Student: What is the starting design, and how does it sit on its target?

The target, a bacterial plasmid stabilization protein: MVWIVQLARSAKRTLDRAPARDRARLIEALAAMADNPFGGDIGRLKNQPATFRRRVGAFRIFFDVDPDRQVVAVVDIRRRTSATY

The starting antibody Fv: VH: EVQLQQSGAELVKPGASVKLSCKASGYDFILSYMHWVKQRPGQGLEWIGLIHPFSGKIYYNEKFKTRATLTVDKSSSTAYMQLSSLTSEDSAVYYCARTPLFVTPSYIDVWGTGTTVTVSS VL: QIVLTQSPALMAASPGEKVTITCSVSSSVSSLRLHWYQQKSETSPKPWIYGTSNLESGVPIRFSGSGSGTSYSLTISSLEAEDAATYYCQQSYGSIYTFGGGTKLEIK

Predicted structure:
Amino acid sequence: MVWIVQLARSAKRTLDRAPARDRARLIEALAAMADNPFGGDIGRLKNQPATFRRRVGAFRIFFDVDPDRQVVAVVDIRRRTSATY
Amino acid sequence: EVQLQQSGAELVKPGASVKLSCKASGYDFILSYMHWVKQRPGQGLEWIGLIHPFSGKIYYNEKFKTRATLTVDKSSSTAYMQLSSLTSEDSAVYYCARTPLFVTPSYIDVWGTGTTVTVSS
Amino acid sequence: QIVLTQSPALMAASPGEKVTITCSVSSSVSSLRLHWYQQKSETSPKPWIYGTSNLESGVPIRFSGSGSGTSYSLTISSLEAEDAATYYCQQSYGSIYTFGGGTKLEIK
């Protein structure tokens, strides 16, 4: 299935500000999600704004999936901290 | 500026193969899907398939799956389509065209210049 | 396999007339995945209307799109000579992309 990866404004900001090596890894992860949103290190979240989390090195991609629109909605991208799962 | 520059016209014999090229510029090649579309003279648009340049993953129209081969060269940002066992029904203009990964809703936003293939005995 | 049927295949209309082109889809999918392209003689197609009703940049406001389910249309409220072209609807679902047969619009 062919997916479009929709980036929320906060996610795009984090991506644009990431160090070059991390940005490259995040770009590859986002490209891979267009082929399969559930490939990679995926966790399901409870009681969170997003349903899923993908680990990418020191970063987490938080996303929802809308099969009817064939969209992966990336709600946020966060650097791992004590407050980030 | 986003551009898709296609190779020049081809004159080929029945039964031969042809390999068409499409050089992309002005955007990140792996952040889009690349489509190939056929248009016979005076007829409509027919989708052949698409390739994701990041993974090389391909989705074909079943009509073309056995004769069309889509490939990419990421280092030169170039997509290719090889079409084999040509007949006169393959005489057409062939377009490459892209769908960006980060644009919703998904549609084909940029088309190449087209390559005319003429199959003649 | 989804089939898009456009009607009419060929039409002619006078400047100032209202023109409606239809696209019938064999099974219902999201209207966000139905698009229209304009193609003039000897040129590449151009995106024209996306997601059923959104005009691409530079498209005159006399154009509109509507529809849902299996029935979609492109309408020109007052035809101008520059609108002579072939219009294609296109839809995608899963990994398959499909074009309608096209509607050639000529000026009388």

Tutor: All structures and outcomes here are computational predictions, not measurements, so any effect on binding is at best a reasonable guess. Numbering runs sequentially along each chain.

VH CDR-H3 lies along a target strand, with VH L101 pairing backbone to backbone with V5 and VH F102 against V5, L7 and L30. VH L31 and F54 rest on a target helix, while VH H52, S55 and K57 surround its D35. VH Y33 and VL G94 hold the target's N-terminal loop, and VL CDR-L1 meets target R69 and Q70.

Student: The first step is VH P105A, in CDR-H3. How does it fare?

Tutor: It ranks about level with the start and is not kept. Neither proline nor alanine steadily touches the target. VH V103 gains packing on target I4 while VH T104 lets go of I4 and Q6, changes that may offset each other.

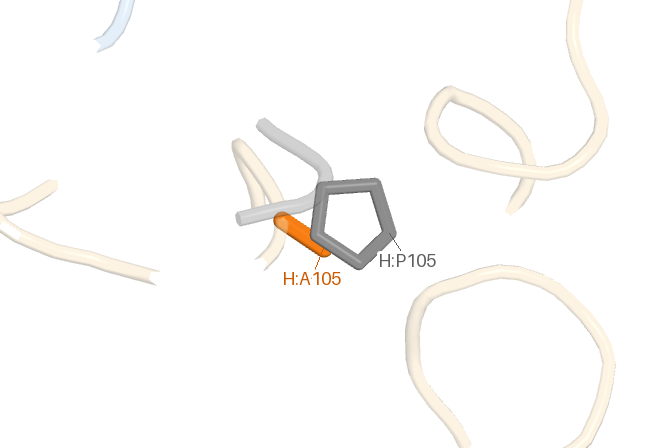
VH P105A, with no target residue near enough to draw; close-ups show old side chains in gray, new ones in orange and target residues in blue. Only one of the repeated predictions is pictured each time, with dashes for its possible hydrogen bonds; some don't hold up in repeat predictions, and the text doesn't count them.

Student: What about VL Y97F, in CDR-L3?

Tutor: It ranks worse. The tyrosine grazes target V2, whereas phenylalanine has no lasting contact. VH Y33 and L101 also lose hydrogen bonds to the backbone of target W3 and V5, so the hydroxyl may help organize the surrounding loops.

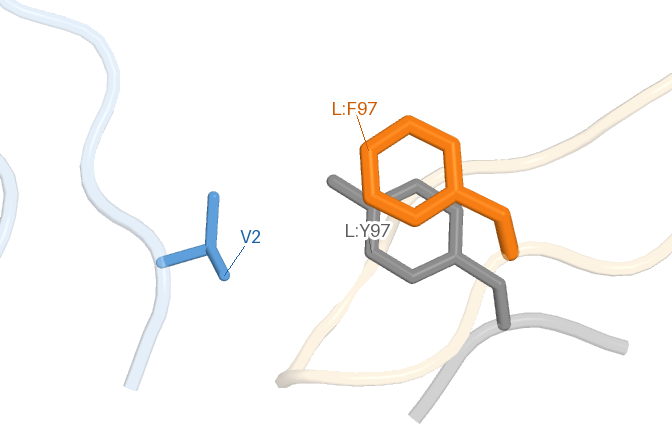
VL Y97F beside target V2.

Student: And VL G94F, in the same loop?

Tutor: That mutation comes out far behind in the prediction. Glycine hydrogen-bonds through its backbone to target V2 and Q70. Phenylalanine keeps the Q70 bond and packs against M1 and Q70, but loses the V2 pairing. Glycine probably allows a close approach or backbone shape that a large residue cannot match.

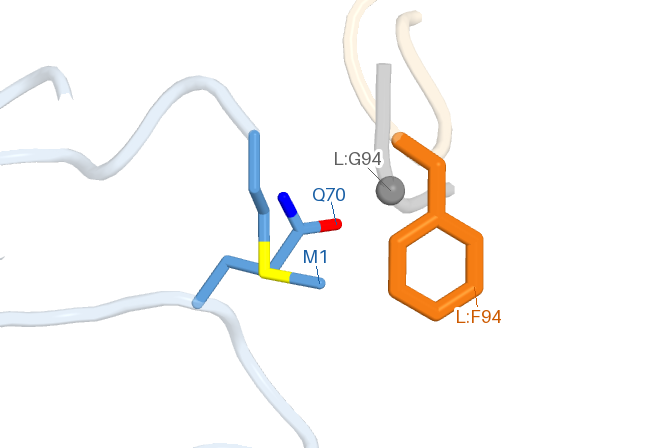
VL G94F with target M1 and Q70.

Student: What happens next door, with VL S95L?

Tutor: It ranks far lower. Serine only brushes target V2, and with leucine the model cannot settle on a reliable pose. A small polar residue may suit this spot, but there are no new contacts to confirm why.

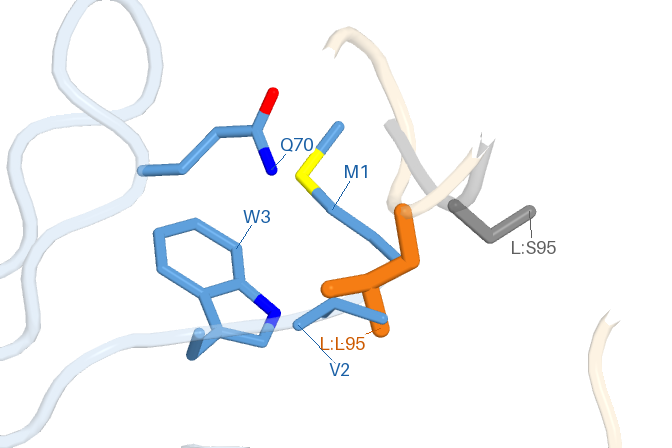
VL S95L overlaid on the earlier design's pose, with target M1, V2, W3 and Q70.

Student: How does VL S30N do, in CDR-L1?

Tutor: It ranks better and becomes the running best. Serine has no stable contact, while asparagine hydrogen-bonds to target D68. Its longer reach and amide donor suit an exposed aspartate, which plausibly outweighs VH L50 slipping off target V2.

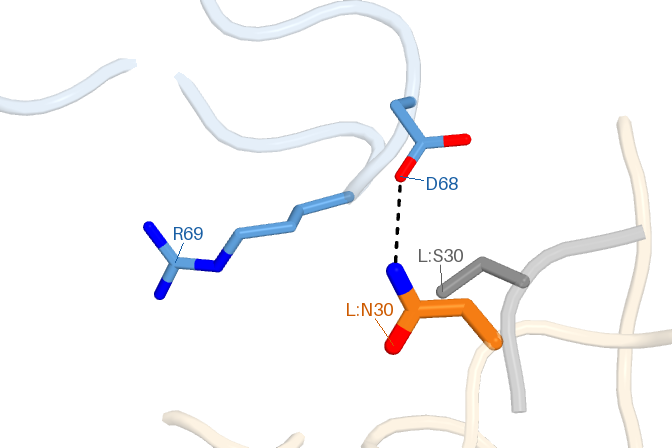
VL S30N near target D68 and R69.

Student: With that carried forward, what does VH L31M do in CDR-H1?

Tutor: It is predicted to be very damaging. Leucine rests against I27 on the target helix, but the methionine variant has no trustworthy pose. Both are hydrophobic, so leucine's branched shape may be what matters.

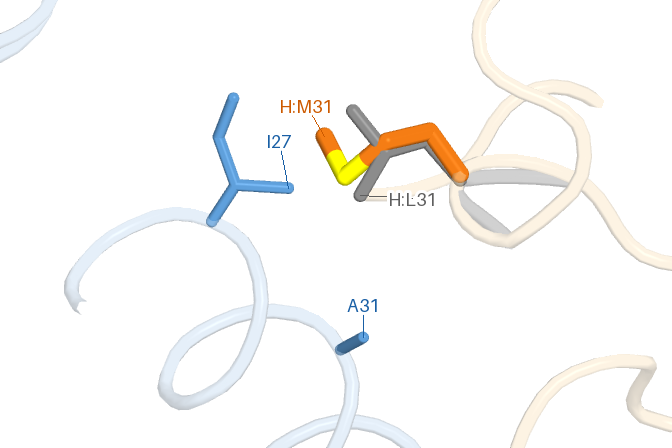
VH L31M overlaid on the earlier design's pose, with target I27 and A31.

Student: What about VL G94D?

Tutor: It ranks lower than the running best. Both of glycine's backbone hydrogen bonds disappear, and aspartate merely skims target Q70. Two very different side chains have now cost the pairing with target V2, which suggests that this position needs glycine's compactness or flexibility.

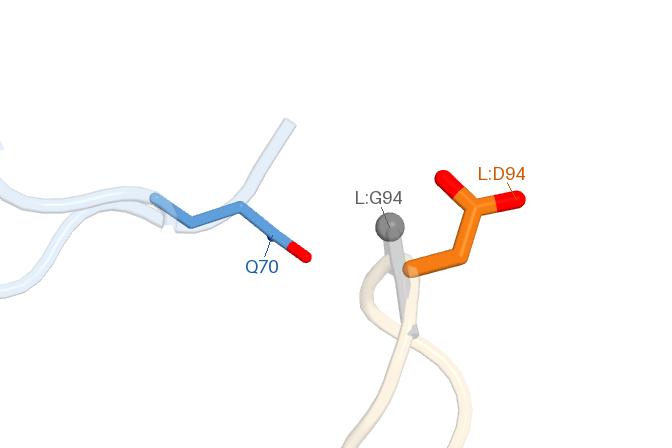
VL G94D beside target Q70.

Student: The next step repeats VH P105A, now alongside VL S30N. What happens?

Tutor: This time it comes out ahead in the prediction and joins the running best. Alanine lightly touches target I4, where proline has no steady contact. VH V103 gains I4, VH L50 regains V2, and the backbone of VH T104 bonds to Q6, though VL R33 loses a bond to D68. Removing the ring may let CDR-H3 settle against the strand, but the benefit seems to depend on the background.

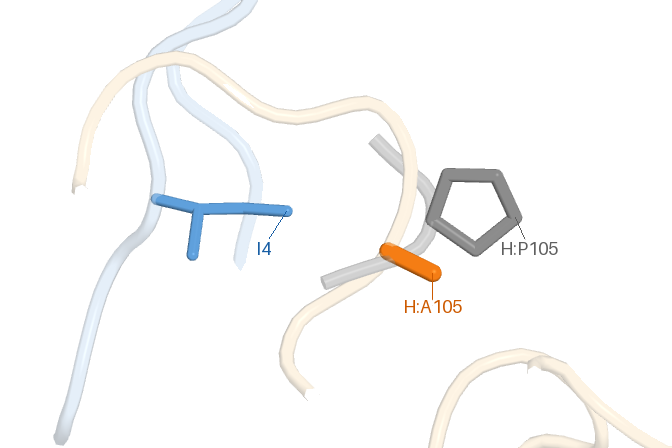
VH P105A next to target I4.

Student: And VH L31Q?

Tutor: It ranks much worse. Glutamine still packs on target I27 and adds a hydrogen bond to K12, but packing on target V2, W3 and I4 is lost elsewhere. As with methionine, a longer, flexible side chain may seat the binder less well than leucine.

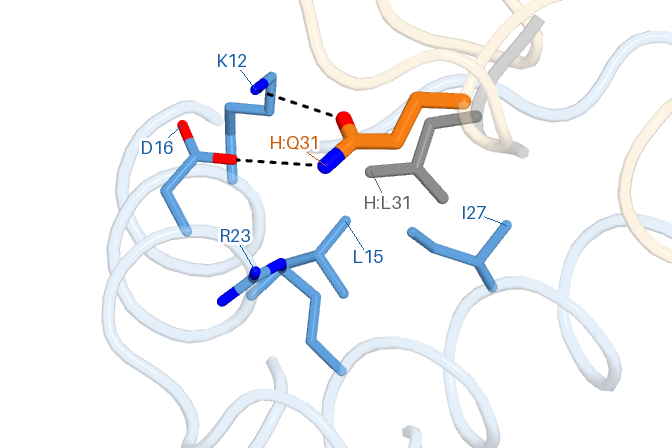
VH L31Q, with the old binder overlaid on the new pose, and target K12, L15, D16, R23 and I27.

Student: What does VH L101Y do in CDR-H3?

Tutor: It falls far behind in the prediction. Tyrosine keeps leucine's backbone pairing with target V5 and its packing on A31 and A34. However, VH H52 trades its bond to the D35 side chain for backbone bonds, and VH F102 loses target L7. The ring is probably too bulky between strand and helix.

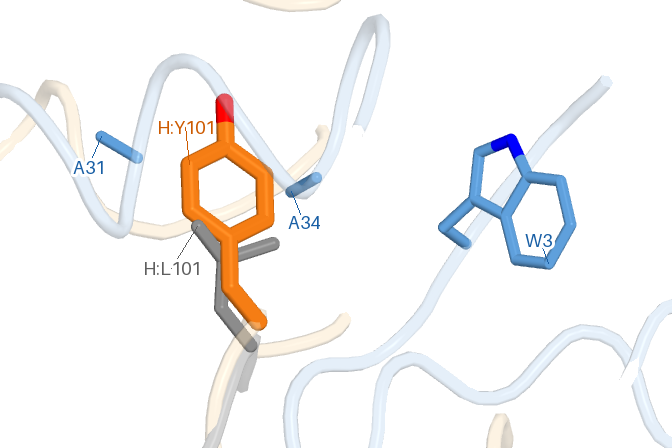
VH L101Y with target W3, A31 and A34.

Student: How about VH S106D, further along that loop?

Tutor: It is predicted to be highly damaging. Serine lies against target I4, whereas aspartate leaves it and only grazes M1. VH Y33 also loses its hold on target V2 and W3. A charge beside a hydrophobic isoleucine is likely costly, since it must give up water without gaining a partner.

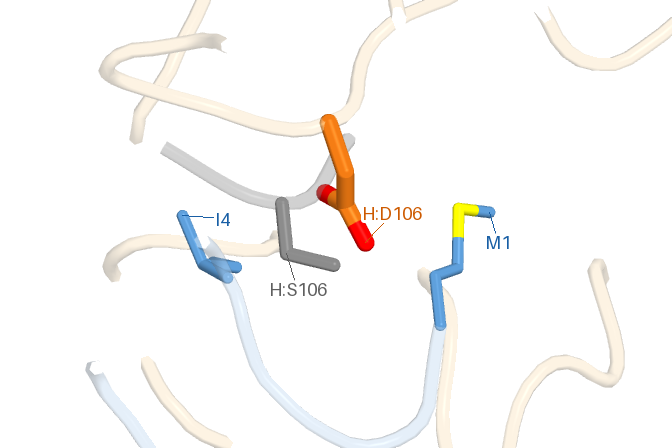
VH S106D with target M1 and I4.

Student: How does VL G94F fare on the present running best?

Tutor: Again it ranks far worse. Glycine's bonds to target V2 and Q70 both go, and phenylalanine now makes no steady contact. VH also loses packing on target V2, W3 and D35. The case for glycine holds across backgrounds.

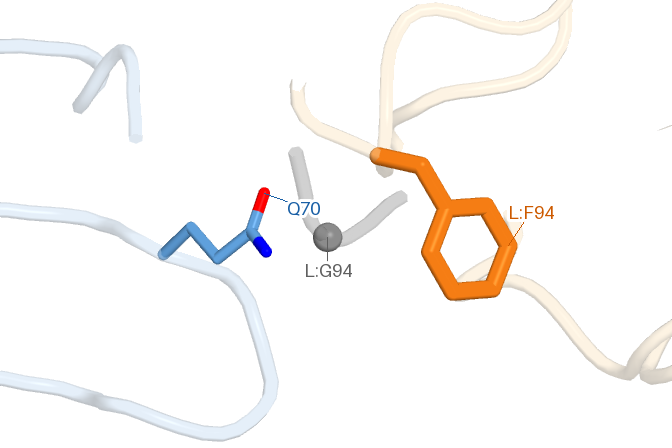
VL G94F near target Q70.

Student: What about VL N30A?

Tutor: It ranks lower, so asparagine stays. In this background asparagine packs on target R69, and so does alanine, while VH loses packing on V2, W3 and I4. The local contacts do not explain the drop, though asparagine has now ranked above both smaller residues.

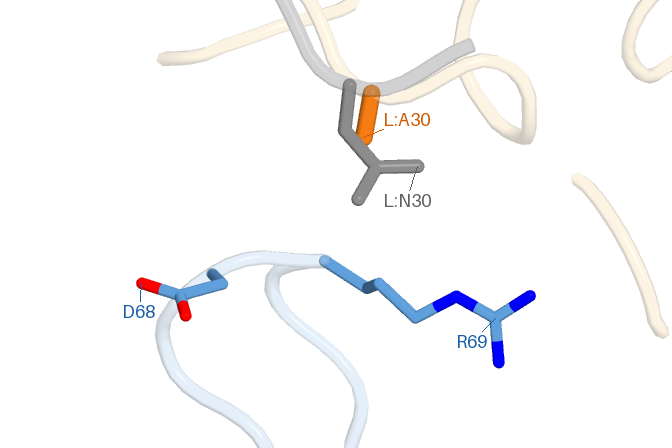
VL N30A with target D68 and R69.

Student: And VH S106P?

Tutor: It is predicted to be advantageous and becomes the running best. Proline packs on target I4 just as serine does, with no contact changes elsewhere. Its nonpolar ring may suit isoleucine better, consistent with aspartate's poor showing, and may also stiffen the loop.

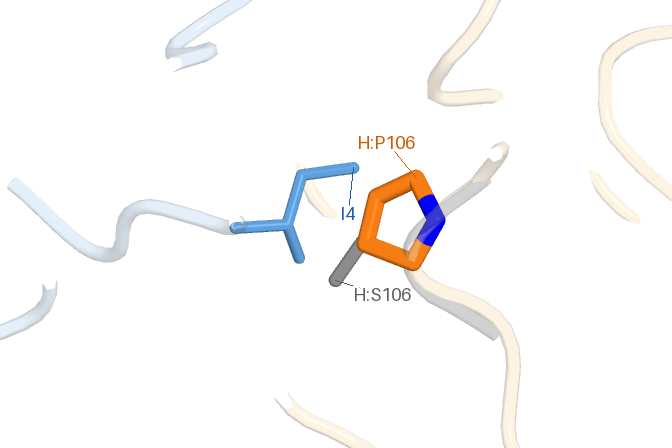
VH S106P beside target I4.

Student: What does VH T104V do, also in CDR-H3?

Tutor: It ranks much lower. Valine keeps threonine's backbone bond to target Q6, but the pose shifts. VH D28 gains a salt bridge to target R23 and more packing forms on I27, while VH Y33 loses V2 and W3. The two side chains are similar in shape, so the hydroxyl may support the loop's conformation.

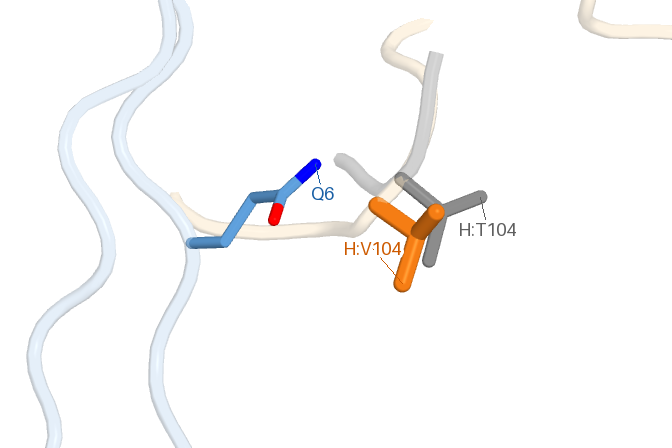
VH T104V with target Q6.

Student: How does VH K57R do, in CDR-H2?

Tutor: It is predicted to be tolerated, with no gain, and lysine stays. Arginine still packs on target D35 but lacks lysine's hydrogen bond to its backbone. Either positive side chain seems to suit this acidic spot.

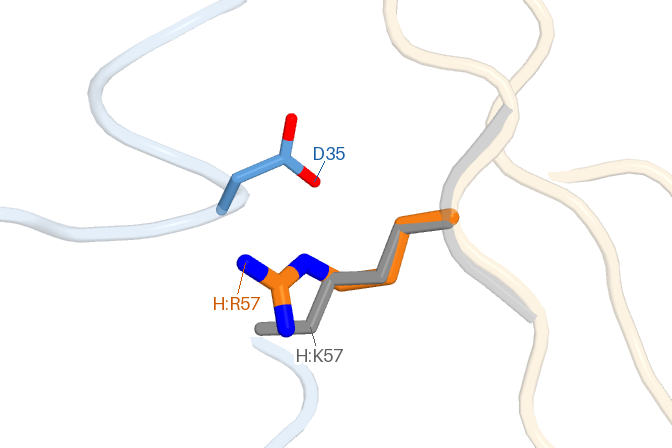
VH K57R beside target D35.

Student: And VH L101V?

Tutor: Its rank is about unchanged, so leucine stays. Valine preserves the backbone pairing with target V5 and the packing on A34, and exchanges contact with A31 for packing on V5. Together with the tyrosine result, this suggests room for a modest aliphatic side chain but not a large ring.

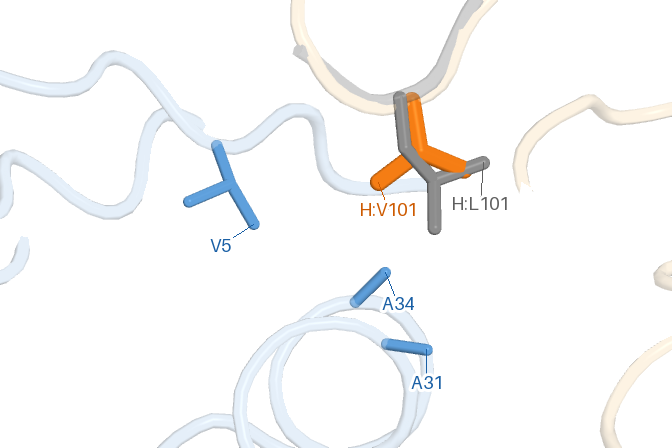
VH L101V with target V5, A31 and A34.

Student: Which design is best overall?

Tutor: The one carrying VL S30N, VH P105A and VH S106P. It ranks far better than the start, and its interface is predicted with confidence.

Its sequence: VH: EVQLQQSGAELVKPGASVKLSCKASGYDFILSYMHWVKQRPGQGLEWIGLIHPFSGKIYYNEKFKTRATLTVDKSSSTAYMQLSSLTSEDSAVYYCARTPLFVTAPYIDVWGTGTTVTVSS VL: QIVLTQSPALMAASPGEKVTITCSVSSSVNSLRLHWYQQKSETSPKPWIYGTSNLESGVPIRFSGSGSGTSYSLTISSLEAEDAATYYCQQSYGSIYTFGGGTKLEIK

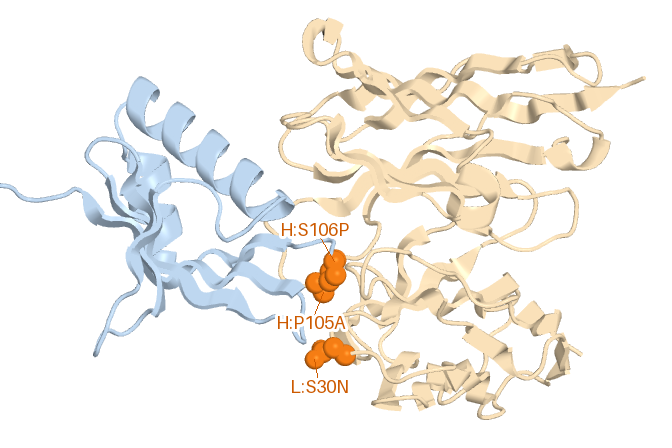
The whole final complex, with the target in pale blue, the binder in pale orange and the side chains that differ from the start as orange spheres.

Student: So what does this target want from a binder?

Tutor: The predictions favor a close fit to its N-terminal loop and first strand. VL G94 pairs with the backbone of target V2, VH Y33 holds V2 and W3, and VH L101 pairs with V5. The preferred residues are glycine at VL 94, serine at VL 95 and tyrosine at VL 97. In CDR-H3, the predictions favor leucine or valine at VH 101, threonine at 104, alanine at 105 in this background, and proline at 106 against target I4.

On the helix, they favor leucine at VH 31 against target I27, and lysine or arginine at VH 57 beside D35. VH F54 and F102 supply aromatic packing, and VH H52 and S55 bond to D35, though none of these is varied. Near target D68 and R69, asparagine is preferred at VL 30.

The predictions argue against bulk at VL 94, VL 95 and VH 101, negative charge at VL 94 and VH 106, longer flexible side chains at VH 31, and removing the hydroxyls at VH 104 and VL 97. New contacts elsewhere do not appear to make up for loosening the hold of VH Y33 on target V2 and W3.